Replacements in a minibinder against ribosome-recycling factor

The target is ribosome-recycling factor from Trichlorobacter lovleyi.

Target sequence: MYKSVITEMKAHMEKSVEDLRKEYQRIRTGRASTSLLDEVKVDYYGNPSSLSQVATLAVPEPRTITITPWESKMIGPIEKAILNANLGLTPGNDGKLIRLNLPPLTEERRKEIVKGMKKMDEDHKVAVRNIRRKAIDDLKKMEKDKSITEDELKKAEKEVQTVTDSIIAKLDEILAHKEKEVMEV

Starting binder sequence: GIDKEKLLEELRKELAKAKTEKEAFKITAKYVDRVLREVKDPKLQLELQKALHKEMKKRFEEIKEERRRRQ

Predicted structure:
Amino acid sequence: MYKSVITEMKAHMEKSVEDLRKEYQRIRTGRASTSLLDEVKVDYYGNPSSLSQVATLAVPEPRTITITPWESKMIGPIEKAILNANLGLTPGNDGKLIRLNLPPLTEERRKEIVKGMKKMDEDHKVAVRNIRRKAIDDLKKMEKDKSITEDELKKAEKEVQTVTDSIIAKLDEILAHKEKEVMEV
Amino acid sequence: GIDKEKLLEELRKELAKAKTEKEAFKITAKYVDRVLREVKDPKLQLELQKALHKEMKKRFEEIKEERRRRQ
Repeated sequence: MYKSVITEMKAHMEKSVEDLRKEYQRIRTGRASTSLLDEVKVDYYGNPSSLSQVATLAVPEPRTITITPWESKMIGPIEKAILNANLGLTPGNDGKLIRLNLPPLTEERRKEIVKGMKKMDEDHKVAVRNIRRKAIDDLKKMEKDKSITEDELKKAEKEVQTVTDSIIAKLDEILAHKEKEVMEV
Repeated sequence: GIDKEKLLEELRKELAKAKTEKEAFKITAKYVDRVLREVKDPKLQLELQKALHKEMKKRFEEIKEERRRRQ
């Protein structure tokens, strides 16, 4: 009978883990991505076109985007379109491809990102502890109502702690992984 | 997944209806968007983009030749 309480608790805690992963995905780290160019439009045969429609976009290095136009005559128009988009990037080209180098994060900005990540992690740990507290309260009520024995309560409380520790470890791992990603930019 | 030969066959049929380079590009762009959306393998994605572009350029030359014959 107490297993349903633990199962529900774990499901709720896992949602907090997934919410942290989603929050971390929204962090702008200055890492290169072709999606940075989604809004850039260039004219081709009278059609306002995305860069992906007239060029191959790639990320060969963490802070580098390359744009290889299908036709070299498009280098000029594409460079102009990038500059007009006010992305803060100055394109370079070699006559065949365009290279965008994103500036590295300043140490100050990097510390700010990490500080925010740690606050998000702590907020989610607080949420997990509140879920644990509710589950323990429910289990104690079941024991008081005689739905479970005192021995079953002790066993359930140990299982609650084991699950909670596992979830906290997942949150720690998510933070460590994202922190490493930020340090590589 | 996407079958390369079937995709190219579909593109060729639509391109045959295009009478201008503008129309041919509009058709090809839809196929490029489809490949970018549906193909996850970067190597296959690039291969398909190159193939789509090649078919478009072949149609461009056909359109130019058709225009010359009418003059």

All structures and binding effects described here are computed, not measured.

Problem: Binder A29, in helix 2, rests against target Q53. How does the candidate A29Q compare with the starting design?

Solution: Predicted binding is much weaker, and the candidate has no reliable bound arrangement. Alanine probably fits a tight space that cannot take a longer side chain. The starting design remains the running best.

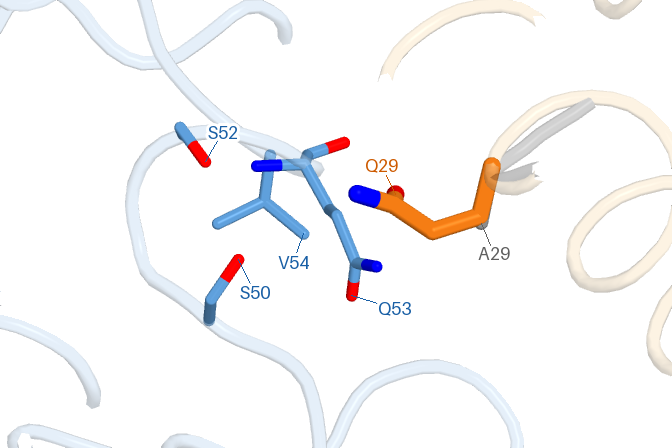
A29Q is overlaid on the earlier design's pose, with the old side chain gray, the new one orange and target S50, S52, Q53 and V54 blue. Here and below, any dashes link polar atoms that lie close in one sampled model; some don't hold up in repeat predictions, and the text doesn't count them.

Problem: Binder F25, in helix 2, lies against target Y44, N47, S49 and V54. What does F25I do?

Solution: Predicted affinity decreases sharply, and the binder cannot be placed with confidence. Isoleucine is hydrophobic too, but its smaller, branched shape probably cannot cover the surface that the flat ring spans. F25 stays.

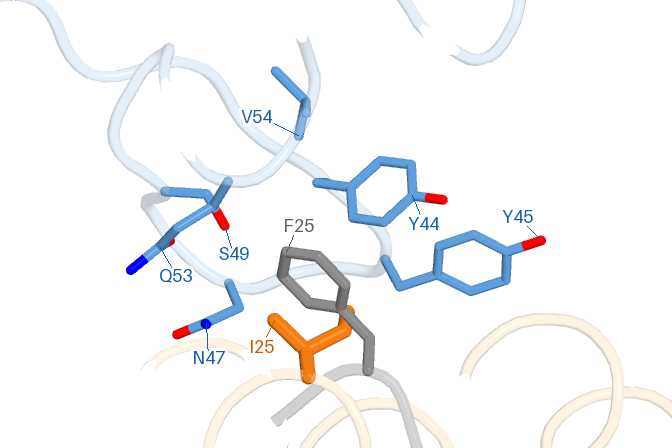
F25I is shown with target Y44, Y45, N47, S49, Q53 and V54.

Problem: Binder M56, in helix 3, only grazes target Y44. What is the effect of M56Q?

Solution: The replacement is predicted to be strongly deleterious, with no dependable model of the complex. So light a contact does not explain this. Methionine may support the binder's own hydrophobic packing, which a polar amide would disturb. M56 is retained.

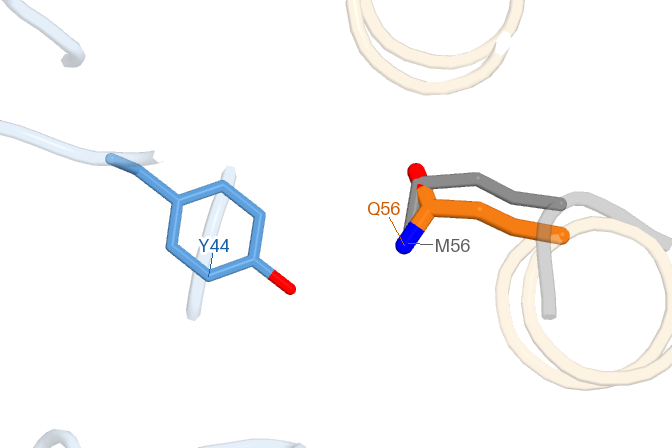
M56Q is shown beside target Y44.

Problem: Binder F25 contacts target Y44, N47, S49 and V54 from helix 2. How does F25Y fare?

Solution: Predicted binding is far weaker, and the binding mode becomes uncertain. Tyrosine adds only a hydroxyl, so the site may lack room or a hydrogen-bond partner for it. The running best is unchanged.

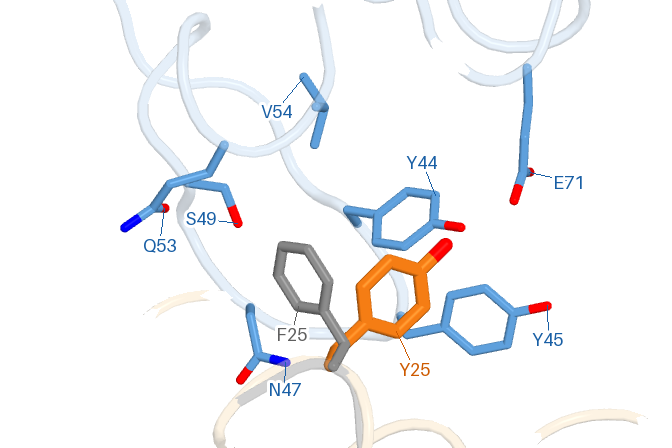
F25Y is overlaid on the earlier design's pose near target Y44, N47, S49 and V54.

Problem: Binder E21, in helix 2, touches target Y45, while binder K50, in helix 3, lies against target W70. What follows from E21Y+K50W?

Solution: Predicted affinity decreases greatly, and no convincing complex emerges. Both replacements exchange a flexible, charged side chain for a bulky ring that may fit poorly, but this candidate cannot separate their effects. Neither is kept.

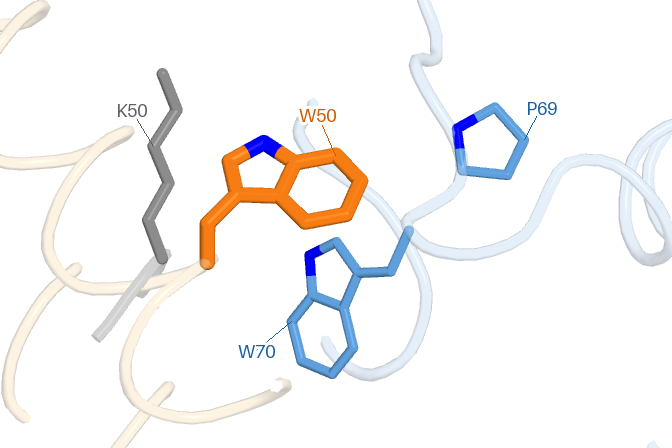
K50W is shown with target P69 and W70.

Problem: Binder H53, in helix 3, sits against target W70 and E71. What does H53F do?

Solution: Predicted affinity increases. Phenylalanine touches the same residues, and its larger, less polar ring probably suits the indole of target W70 and the aliphatic part of E71 better. This candidate becomes the running best.

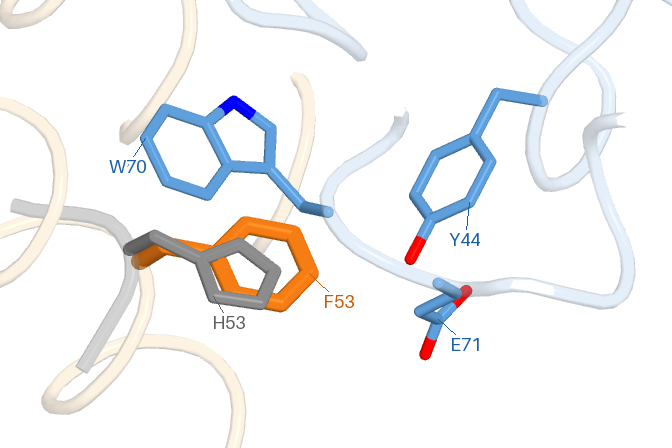
H53F is shown with target Y44, W70 and E71.

Problem: In helix 3, binder L46 contacts target T56, and binder F53 contacts target W70 and E71. How does L46E+F53H compare with the running best?

Solution: Predicted binding is weaker, although both new residues keep the same partners. Restoring histidine undoes the previous gain and plausibly accounts for the decline, while the glutamate's own effect is unresolved. The running best keeps L46 and F53.

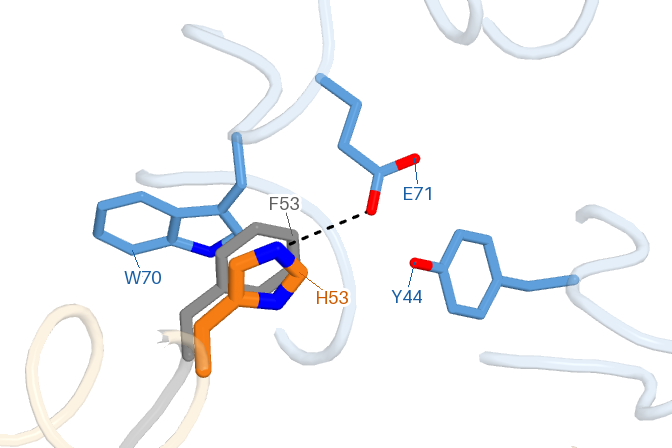
F53H is shown with target Y44, W70 and E71.

Problem: Binder A16, in helix 1, has no consistent contact with the target. What is the effect of A16E?

Solution: It is predicted to be about neutral. Glutamate makes no lasting contact either, and probably sits in solvent, where charge is easily tolerated. The replacement is not carried forward.

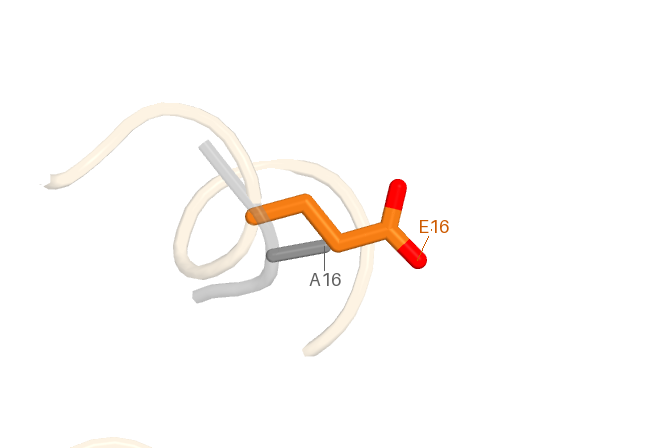
A16E is shown with no target residue near enough to draw.

Problem: Binder A29, in helix 2, meets target Q53. How does A29Y fare?

Solution: Predicted affinity decreases steeply, leaving no trustworthy bound structure. Glutamine and tyrosine differ in chemistry but both exceed alanine in size, which points to crowding. A29 stays.

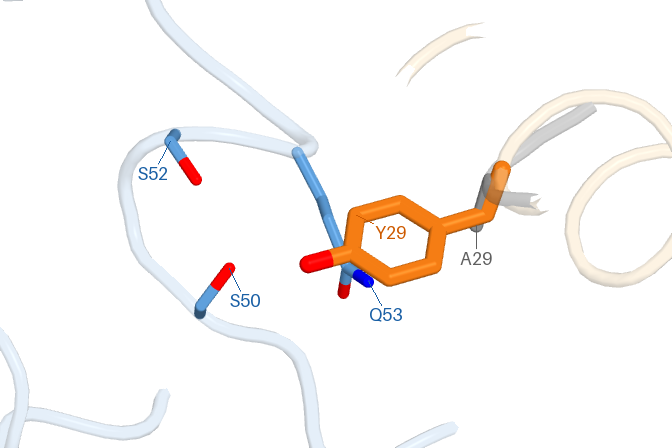
A29Y is overlaid on the earlier design's pose near target S50, S52 and Q53.

Problem: Binder F25, in helix 2, is surrounded by target Y44, N47, S49 and V54. What happens with F25L?

Solution: The replacement is predicted to be highly deleterious, and the binder's placement is uncertain. Taken with isoleucine and tyrosine, leucine suggests that neither hydrophobicity nor aromaticity alone is enough: the site seems to require the shape of an unsubstituted phenyl ring. F25 is retained.

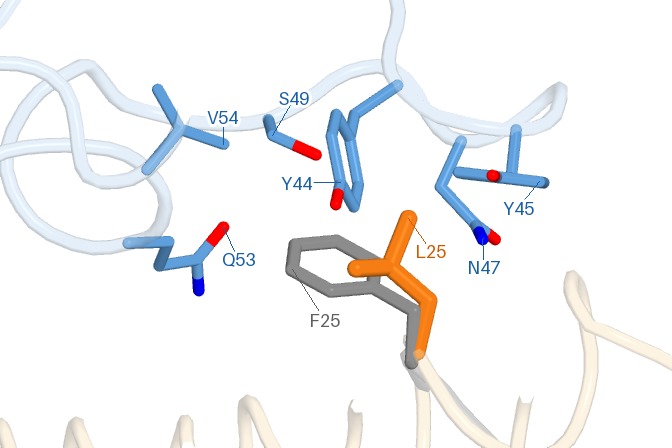
F25L is overlaid on the earlier design's pose near target Y44, N47, S49 and V54.

Problem: Binder T28, in helix 2, makes no regular target contact, and binder L46, in helix 3, rests on target T56. What does T28A+L46D do?

Solution: Predicted binding is stronger. Binder D46 keeps the packing against target T56 and adds a hydrogen bond, while binder A28 has no regular contact. Elsewhere, binder V32 reaches target W70 and binder F53 reaches target Y44, although binder K57 now lies near the like charge of target K73.

The short aspartate may place its carboxylate well for the threonine, whereas the glutamate tried earlier only packed there. Alanine may also stabilize helix 2, so neither replacement can take sole credit. Both enter the running best.

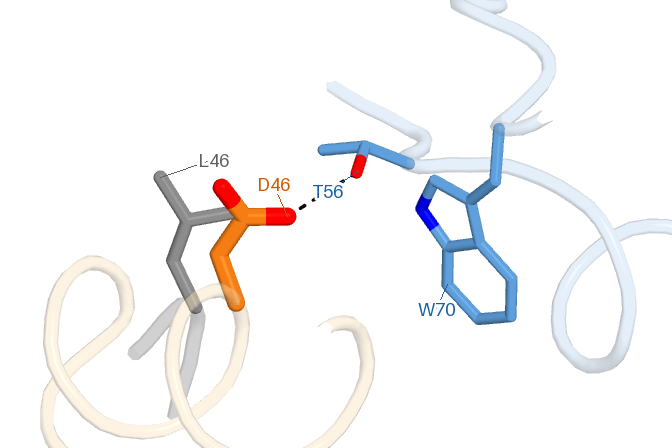
L46D is shown with target T56 and W70.

Problem: Binder F53, in helix 3, now contacts target Y44, W70 and E71. What is the effect of F53H alone?

Solution: Predicted affinity decreases. Histidine still touches target W70 and E71 and adds a hydrogen bond to E71, and binder K26 makes contact with target N47, but position 53 of the binder loses target Y44. Nonpolar packing appears to be worth more here than the hydrogen bond, consistent with the earlier comparisons. F53 stays.

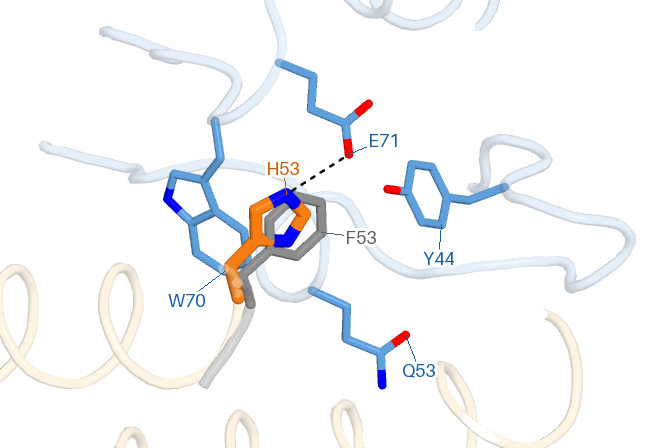
F53H is shown with target Y44, Q53, W70 and E71.

Problem: Binder K50, in helix 3, lies along target W70. How does K50Y fare?

Solution: Predicted binding is much weaker. Tyrosine only brushes target W70, binder D46 loses both its hydrogen bond and its packing with target T56, and binder F53 loses target Y44. A rigid ring probably cannot follow the indole as lysine's flexible chain does, and may shift the helix. This would also fit the earlier candidate containing K50W. The running best keeps K50.

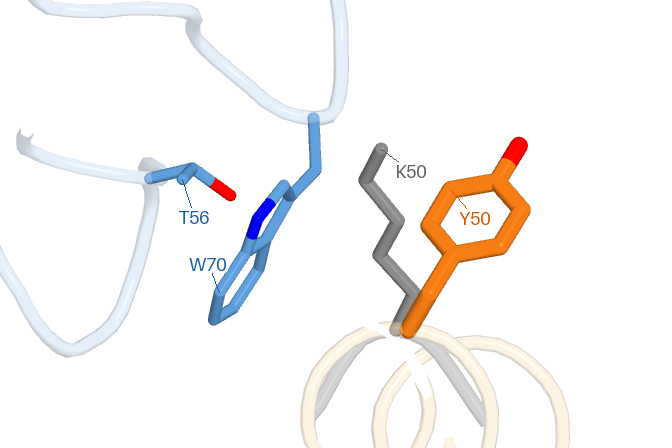
K50Y is shown with target T56 and W70.

Problem: Binder L36, in helix 2, makes only marginal contact with target S52. What does L36K do?

Solution: The replacement is predicted to be beneficial. Lysine packs against target S52 and hydrogen-bonds to it. Its longer reach and amino group probably suit this polar edge of the site better than leucine does. K36 joins the running best.

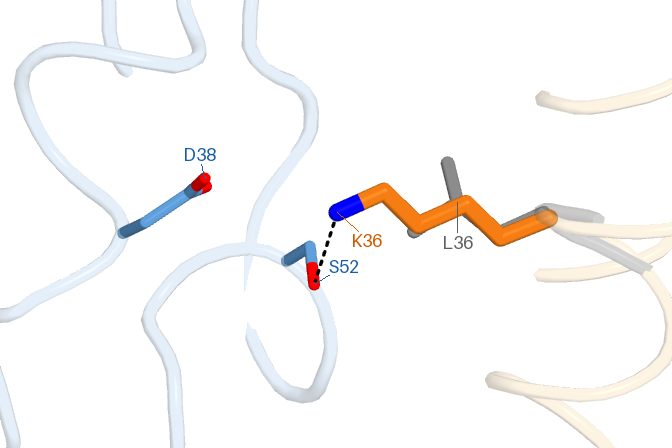
L36K is shown with target D38 and S52.

Problem: Binder E21, in helix 2, rests against target Y45. What happens with E21P?

Solution: Predicted affinity decreases markedly, and no bound arrangement is well supported. Proline may lose the packing that glutamate's longer chain provides, or it may alter the local backbone; the contacts do not settle which. E21 is retained.

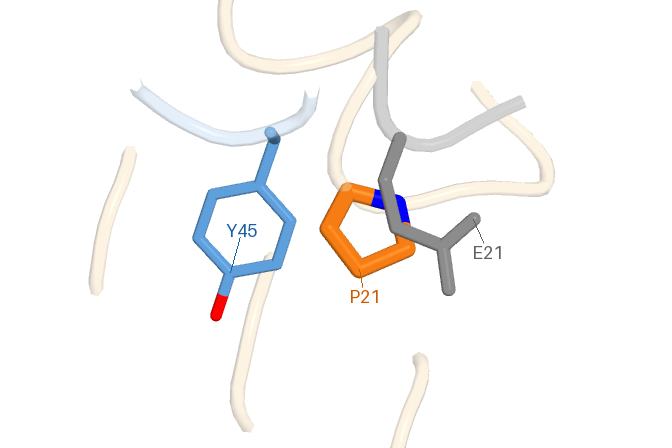
E21P is shown beside target Y45.

The best design overall carries T28A+L36K+L46D+H53F. Its modelled interface is confident, and its predicted binding is much stronger than that of the starting design.

Final binder sequence: GIDKEKLLEELRKELAKAKTEKEAFKIAAKYVDRVKREVKDPKLQDELQKALFKEMKKRFEEIKEERRRRQ

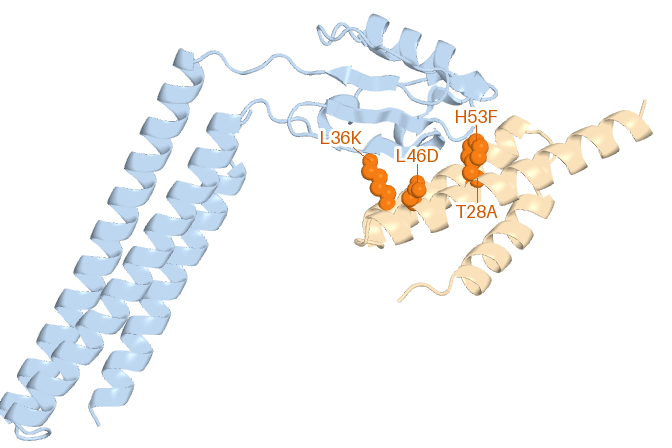
The final complex is shown with the target pale blue, the binder pale orange and the side chains that differ from the start as orange spheres.

The predictions favor a binder that covers the target's aromatic residues with closely fitted side chains from helices 2 and 3. Phenylalanine is preferred at binder position 25, against target Y44, N47, S49 and V54, and at binder position 53, against target Y44, W70 and E71. Binder M56 and F60 add nonpolar packing on target Y44, with F60 also reaching Y45. Binder position 29 is best kept small opposite target Q53, and the flexible binder residues E21 and K50 are favored against target Y45 and W70, respectively.

Around these contacts, the predictions favor polar partners for polar target residues: binder K36 for target S52, and binder D46, tested only together with A28, for target T56. The final model also has hydrogen bonds from binder D33 to target Q53 and from binder K22 to target N47, the latter involving backbone, and a salt bridge between binder K57 and target E71, though none of these binder positions is varied.

On the binder, the predictions argue against larger side chains at 29, isoleucine, leucine or tyrosine at 25, histidine at 53, glutamine at 56, proline at 21 and tyrosine at 50. An aromatic residue on the target is not, by itself, a reason to place another ring opposite it.